Designing a nanobody against a Cellulomonas TfoX domain

A phenylalanine sits in a loop of our target, right beside a methionine, offering a greasy foothold on a surface that also carries arginines and lysines. The target is a TfoX N-terminal domain-containing protein from Cellulomonas, possibly just one domain of it, and the binder is a 113-residue nanobody. All the structures and binding outcomes here are computed, not measured.

The target: MVDEVLVGRVRELVGARVPVEERRMFGGVAFLVGGHMAVGVSGKQGGLMVRVPPEETPSLLAEPGTRPFEMRGRGLAGWLLVEPGAVADDDELDRWVDAGVAHARSLPPKE

The starting nanobody: QVQLVESGGGLVQPGRSLRLSCAASGYIFDDDVMAWYRQAPGKQRELVASILLPVFTKYADSVKGRFTISRDNGKNTVYLQMNSLKPEDTAVYYCNVIDRDYWGQGTQVTVSS

Here is the predicted structure of the unmutated complex.
Amino acid sequence: MVDEVLVGRVRELVGARVPVEERRMFGGVAFLVGGHMAVGVSGKQGGLMVRVPPEETPSLLAEPGTRPFEMRGRGLAGWLLVEPGAVADDDELDRWVDAGVAHARSLPPKE
Amino acid sequence: QVQLVESGGGLVQPGRSLRLSCAASGYIFDDDVMAWYRQAPGKQRELVASILLPVFTKYADSVKGRFTISRDNGKNTVYLQMNSLKPEDTAVYYCNVIDRDYWGQGTQVTVSS
């Protein structure tokens, strides 16, 4: 189901940077920073979900191992899936986690 | 301020379907966790379903396979599709923004012969 090894790797990376809330739901595990989802591990699709600025989504989709996070066959701007192979290397996982955390921290606080 | 207004409840026979809607006014973040709760007379309020983005959902065991939560962020609306309704689904259904403590006033669902 969900890749618990990847979840553990992400947990360590996010937790080393900022206070994090881990929320386990049907379909995967979401990591929230300041109340905003920064990254997630998808059980159904596999790989890492990363929150990015919506305007940067098209250029980031040009990177190898990325694809749009789809809802009803349509890509959702501001979200990417990064395939498991593309985050097998710890430096690549760290880069993507850092991007998601940085974007989540840039958003207005939730009340 | 956020206000939530539920609609779509009613009286139906067992085995039938209803679709609840929850319209939000005010600002809702795309990553707010939206939820449906229900409360039957004399019982505690219980979580029915929650959603964070379309891929992350959670359901009470008693409704899995019968109920589907969905969300249209463009309309600030959350839905609960309730199929194969049973008398034990009878309750007031409430919409909620988890972690921000916004609640609607509820909509009554009654499943009876």

Residues are numbered sequentially along each chain, with no antibody numbering scheme. In the starting model, the nanobody's CDR2 lies against hydrophobic target residues including M25, M37, F69 and W79, while acidic residues in CDR1 and CDR3 meet the target's R23, R51 and K110. Every mutation is in the nanobody, and each variant is built on and compared with the incumbent, the best design so far.

1. What do F29Y, D31S, I51P and L53F do together? The modelled interaction gets much weaker, and the nanobody has no reliable placement. In CDR1, D31 formed salt bridges with the target's R51 and K110, which serine cannot make. Proline at 51 might also distort CDR2, but the four effects cannot be separated.

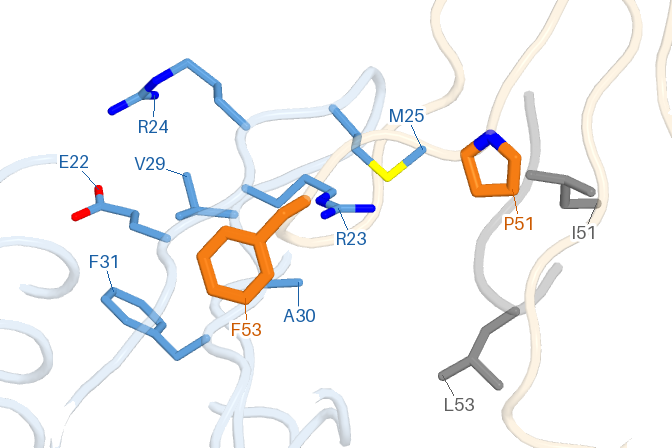
L53F and I51P near the target's R23, M25 and F31, overlaid on the earlier pose, with old side chains gray, new ones orange and target residues blue. Only one of the repeated predictions is pictured each time, with dashes for its possible hydrogen bonds; the text follows the consensus of the predictions, so the two can differ.

2. How does D99R fare on its own? It is expected to hurt badly, leaving no convincing pose. This CDR3 aspartate paired with the target's R23, despite lying close to the acidic E21. Arginine presumably turns that attraction into repulsion.

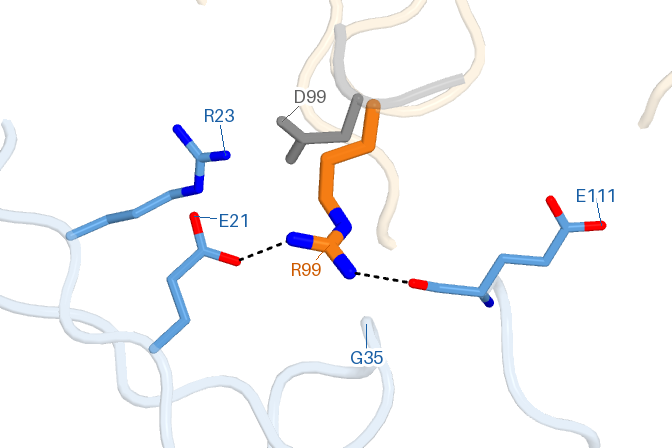
D99R with the target's E21, R23, G35 and E111.

3. What about D31N, L52M, V55T and F56G? The modelled interaction weakens sharply, and the docking becomes uncertain. In CDR2, F56 lay against a broad patch including the target's M25, M37 and M49, and glycine has no side chain to cover it. Asparagine also removes the charge at 31, so there is more than one suspect.

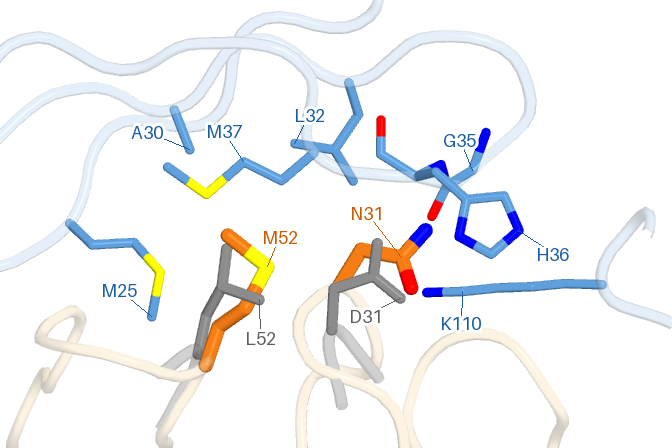
D31N and L52M, overlaid on the earlier pose, near the target's M25, H36, M37 and K110.

4. What happens with D31K, L53N, F56R and T57A? These are expected to hurt greatly, and no dependable pose emerges. Lysine puts a positive charge where D31 met the target's R51 and K110, while asparagine and arginine replace hydrophobic CDR2 side chains that touched its M37. Any of these could be a poor match.

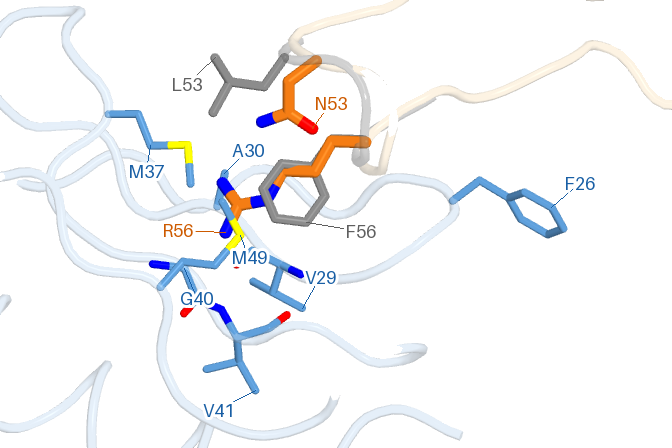
F56R and L53N, overlaid on the earlier pose, near the target's F26, M37 and M49.

5. Where do V33P, L53F, F56I and D99E lead? To a far weaker modelled interaction, without a trustworthy arrangement of the chains. Positions 53 and 56 stay hydrophobic and 99 stays acidic, so shape may be the trouble. Proline could also constrain the backbone where V33 touched the target's R23.

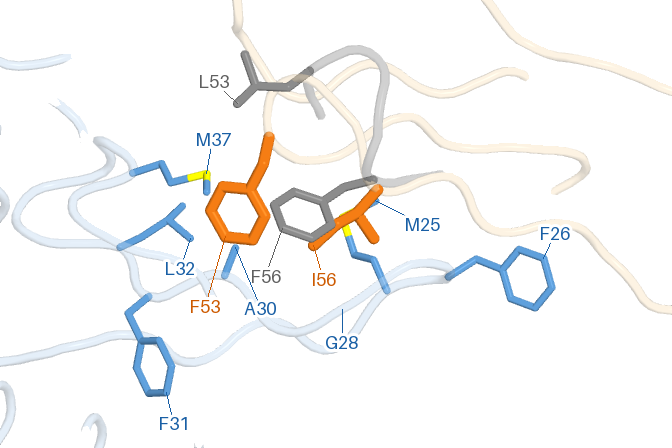
F56I and L53F, overlaid on the earlier pose, near the target's M25, F26 and M37.

6. How do D31M, V55L, F56W and T57F compare? The expected harm is large, and the model cannot settle on a binding position. Methionine gives up the salt bridges of D31. The other mutations add bulk to CDR2, perhaps crowding the stretch where T57 made a backbone hydrogen bond with the target's F26.

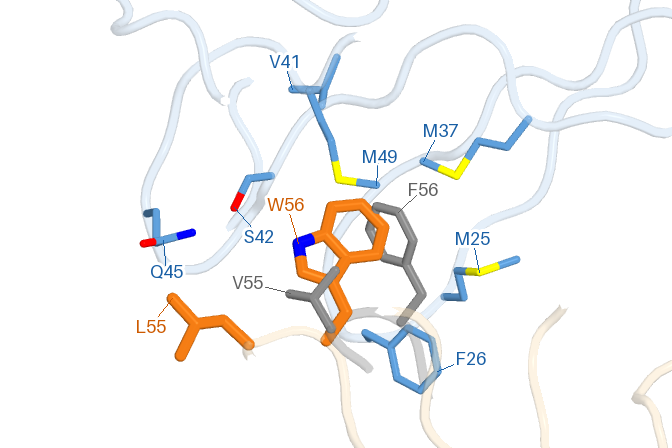
F56W and V55L with the target's M25, F26, M37 and M49.

7. What does S50L do alone? The modelled interaction gets much stronger. The CDR2 serine only grazed the target's M25, whereas leucine rests against its F26, a natural partner for a hydrocarbon side chain. Elsewhere, the nanobody's F29 reaches the target's P108, and its D30 gains a salt bridge to R51 and a hydrogen bond to W79. The benefit may therefore come partly from better seating overall. This variant becomes the incumbent.

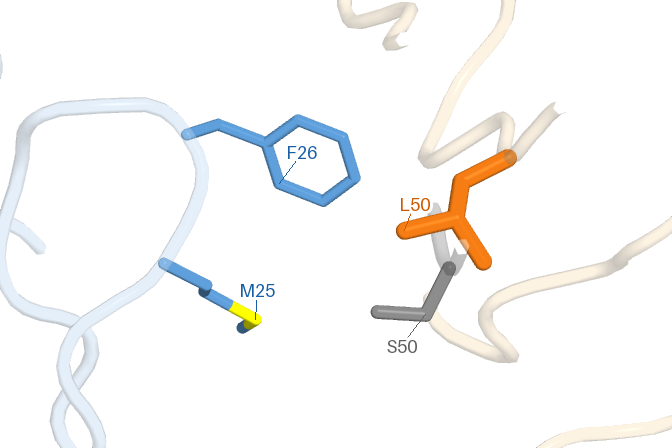
S50L with the target's M25 and F26.

8. What comes of F29Y, L50S, P54G and D101N? The modelled interaction is about the same, so the incumbent stays. Y29 keeps the target's K110 but loses H36 and P108, S50 lets go of F26, and G54 loses L76 and only brushes M71. The nanobody's D30 also loses its partners. The contacts do not explain the tie, but leucine at 50 is apparently dispensable in this combination.

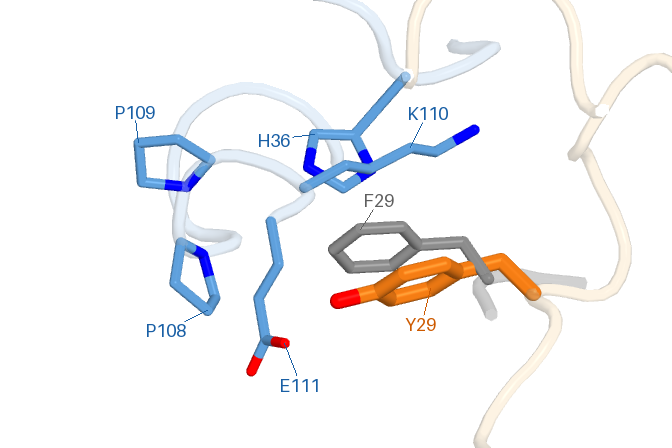
F29Y with the target's H36, P108 and K110.

9. And L52F by itself? It is expected to hurt. Leucine and phenylalanine touch the same target residues, M25, F26 and M37, so the contacts offer no clear reason. The ring may fit less comfortably in this version of CDR2.

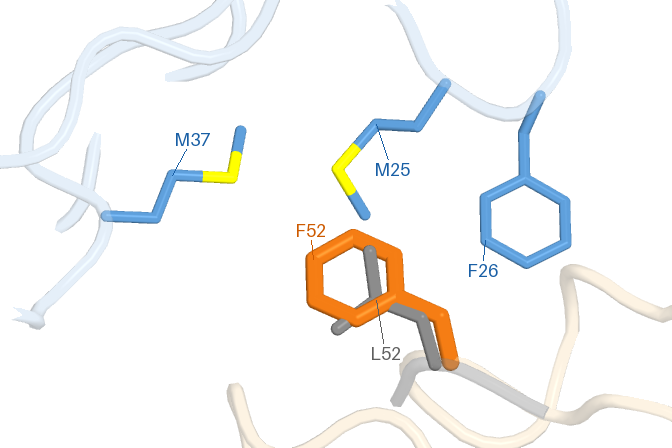
L52F with the target's M25, F26 and M37.

10. What if L52F comes with Y27I, D30S and P54I? The modelled interaction gets stronger, and all four carry forward. I54 touches the target's E70 and L76, where proline touched M71 and L76. S30 keeps the hydrogen bond to W79 without the R51 salt bridge, F52 keeps its neighbours, and I27 has no lasting contact. In CDR3, Y102 gains a hydrogen bond to the backbone of the target's E111. Since L52F was unfavourable alone, its companions probably offset or accommodate it.

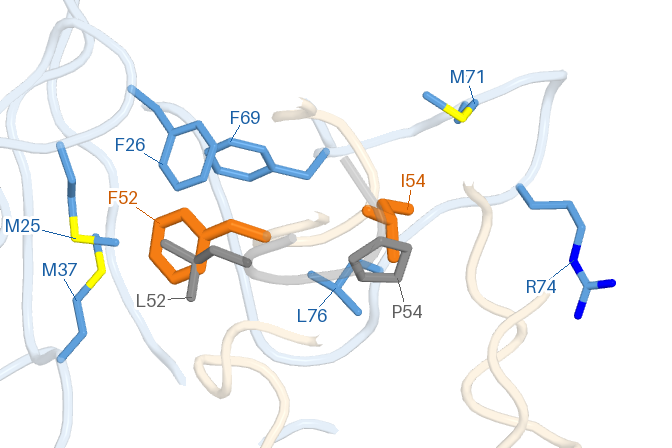
L52F and P54I with the target's M25, F26, M37, M71 and L76.

11. What is the effect of F29W, L50S, T57V and I98E? The set is expected to help, and it becomes the incumbent. Tryptophan keeps the target's H36, P108 and K110 and extends to L107, plausibly because its larger ring covers more surface. S50 and V57 only skim the target's F26, and E98 makes no persistent contact. W29 is the likeliest contributor, though it is not tested alone.

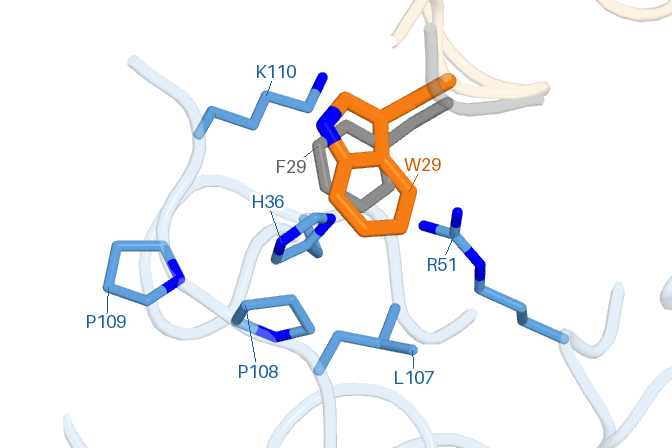
F29W with the target's H36, L107, P108 and K110.

12. Does F52W change anything? The modelled interaction holds roughly steady, and the incumbent remains. Tryptophan adds the target's A30 to M25, F26 and M37, and the nanobody's L53 picks up M37. There seems to be room for a larger ring, but no evident reward.

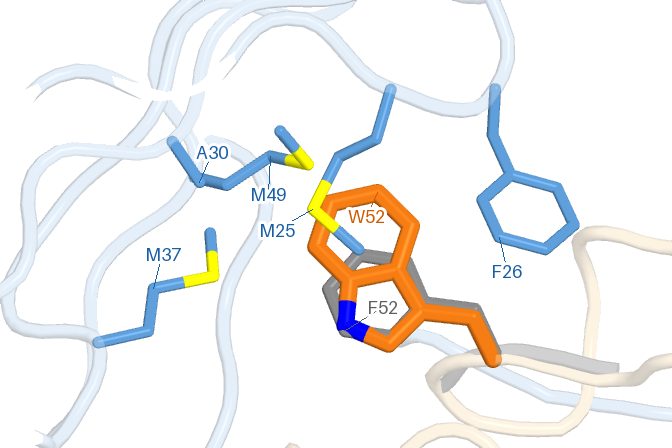
F52W with the target's M25, F26, A30 and M37.

13. How do W29Y, S30E, I54P and D101N fare? The modelled interaction gets weaker. E30 gains a salt bridge to the target's R51, and P54 keeps M71 and L76. However, Y29 loses L107 and P108, and the nanobody's Y102 loses its bond to E111. The new charge pair apparently cannot make up for the other changes.

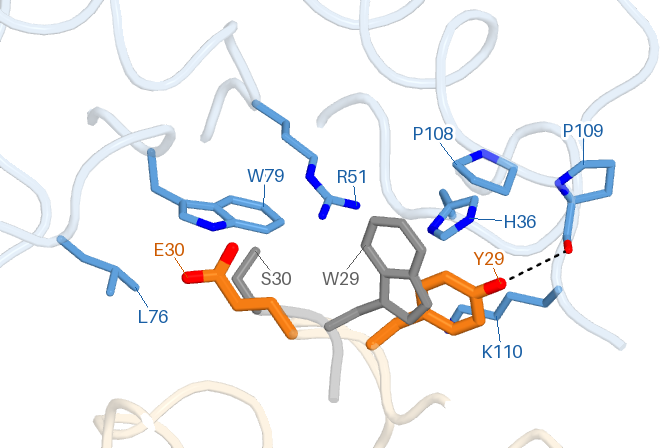
W29Y and S30E with the target's H36, R51, W79 and P108.

14. What follows from V33I, S50R, L53Y and I54H? They are expected to hurt considerably, and the pose shifts. Y53 adds a hydrogen bond to the target's W79 and R50 leans on F26, but H54 loses M71 and scarcely reaches L76. I33 trades F26 for M25. In CDR1, W29 loses the target's L107 and S30 its bond to W79, suggesting that bulkier, more polar CDR2 residues unseat the neighbouring loop.

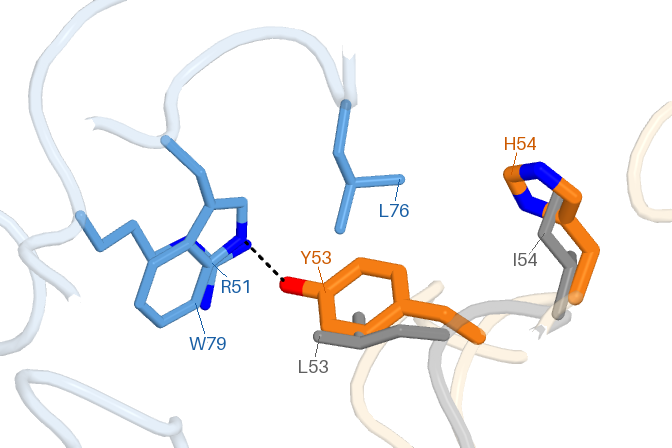
L53Y and I54H with the target's R51, L76 and W79, the old binder overlaid on the new pose.

15. What about W29F, I54P, V57A and D101N? A weaker modelled interaction results. F29 falls short of the target's L107, and P54 keeps M71 but loses L76. Position 57 stays marginal and 101 stays out of contact, so reduced hydrophobic coverage at 29 and 54 is a reasonable reading.

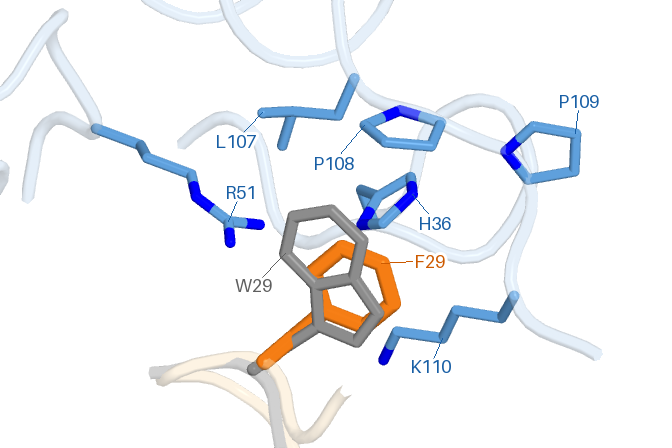
W29F with the target's H36, L107, P108 and K110.

16. How do S30A, L53A, V55R and Y102I play out? The modelled interaction gets far weaker. R55 gains hydrogen bonds to the target's Q45 and the backbone of E70. But A30 cannot hydrogen-bond to W79, A53 trades L76 for F69, and I102 loses the link to E111. Those losses, or placing a charge beside the target's F69 and M71, may outweigh the new bonds.

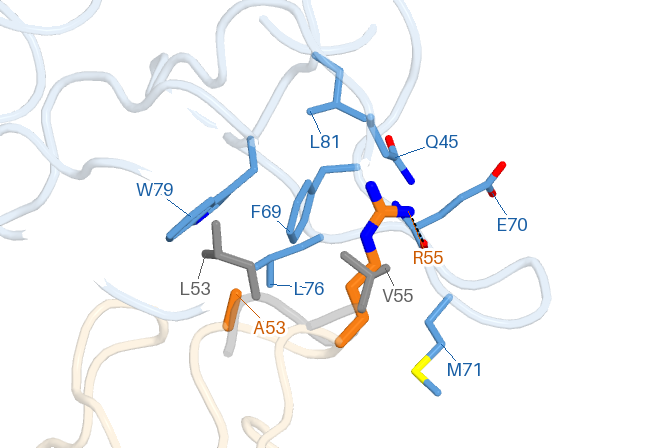
V55R and L53A with the target's Q45, F69, E70, L76 and W79.

17. What do W29Y, S30E, I54L and V57T bring? They are expected to hurt. L54 keeps the target's M71 and L76, and E30 bonds to W79 without pairing with R51. Y29 again misses L107 and P108, while the nanobody's L53 loses L76 and Y102 loses E111. The pattern points toward tryptophan at 29, although every variant that replaces it also changes I54.

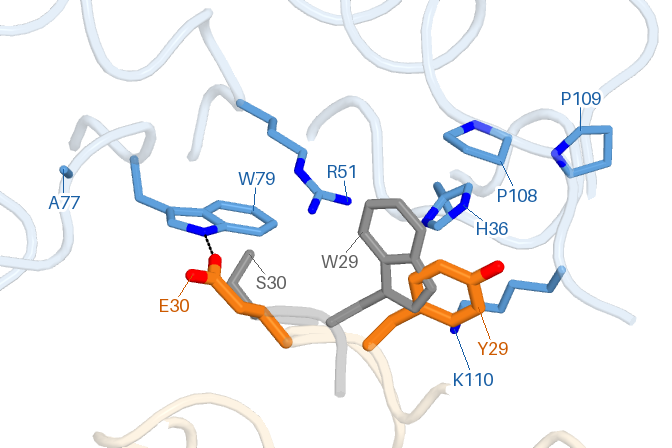
W29Y and S30E with the target's H36, R51, W79 and P108.

18. What happens with D31S, S50A, F52Q and Y102M? The modelled interaction weakens drastically, with no credible pose. Serine cannot keep the salt bridges to the target's R51 and K110, glutamine brings a polar group to M25, F26 and M37, and methionine lacks the hydroxyl of Y102. Any of these could contribute.

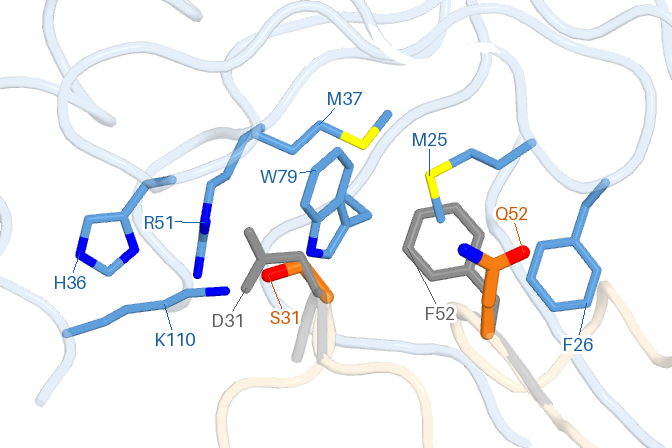
D31S and F52Q, overlaid on the earlier pose, near the target's F26, M37, R51 and K110.

The best design overall is variant 11, carrying Y27I, F29W, D30S, L52F, P54I, T57V and I98E, with position 50 back to serine. Its modelled interaction is far stronger than that of the starting nanobody, and its interface is predicted with confidence.

The final nanobody: QVQLVESGGGLVQPGRSLRLSCAASGIIWSDDVMAWYRQAPGKQRELVASIFLIVFVKYADSVKGRFTISRDNGKNTVYLQMNSLKPEDTAVYYCNVEDRDYWGQGTQVTVSS

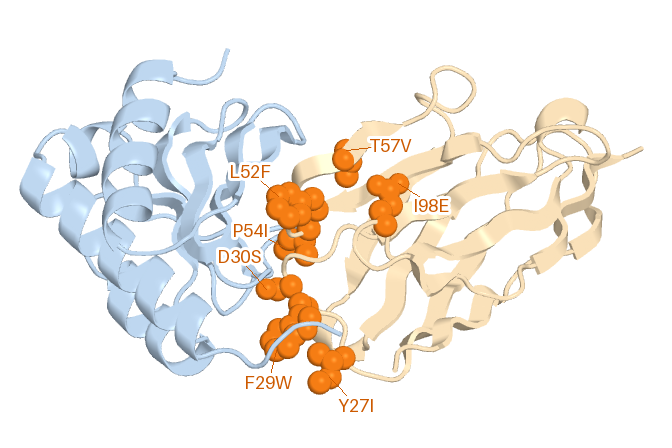
The whole final complex, with the target pale blue, the nanobody pale orange and side chains that differ from the start as orange spheres.

So what does this target want? In CDR1, the predictions favor a large aromatic at 29, with tryptophan spanning the target's H36, L107, P108 and K110. They favor a hydrogen-bonding side chain at 30 for its W79, and aspartates at 31 and 32 for its basic patch: D31 pairs with R51 and K110, and D32 with K110. In CDR3, R100 lies against the target's K110 and Y102 bonds to the backbone of E111.

In CDR2, the predictions favor an unbroken hydrophobic run. The nanobody's F52 covers the target's M25, F26 and M37, with tryptophan doing about as well. L53 and I54 share its L76 and reach W79 and M71 respectively, V55 meets F69, and F56 sits among F26, K44, M49 and F69.

The predictions argue against arginine at 99, at least in the starting design, and against charged or very small residues at 53, 55 and 56. Every variant that replaces D31 or F56 loses its pose, though always with other mutations present. Extra hydrogen bonds and salt bridges are not expected to help much when they come at the cost of hydrophobic fit.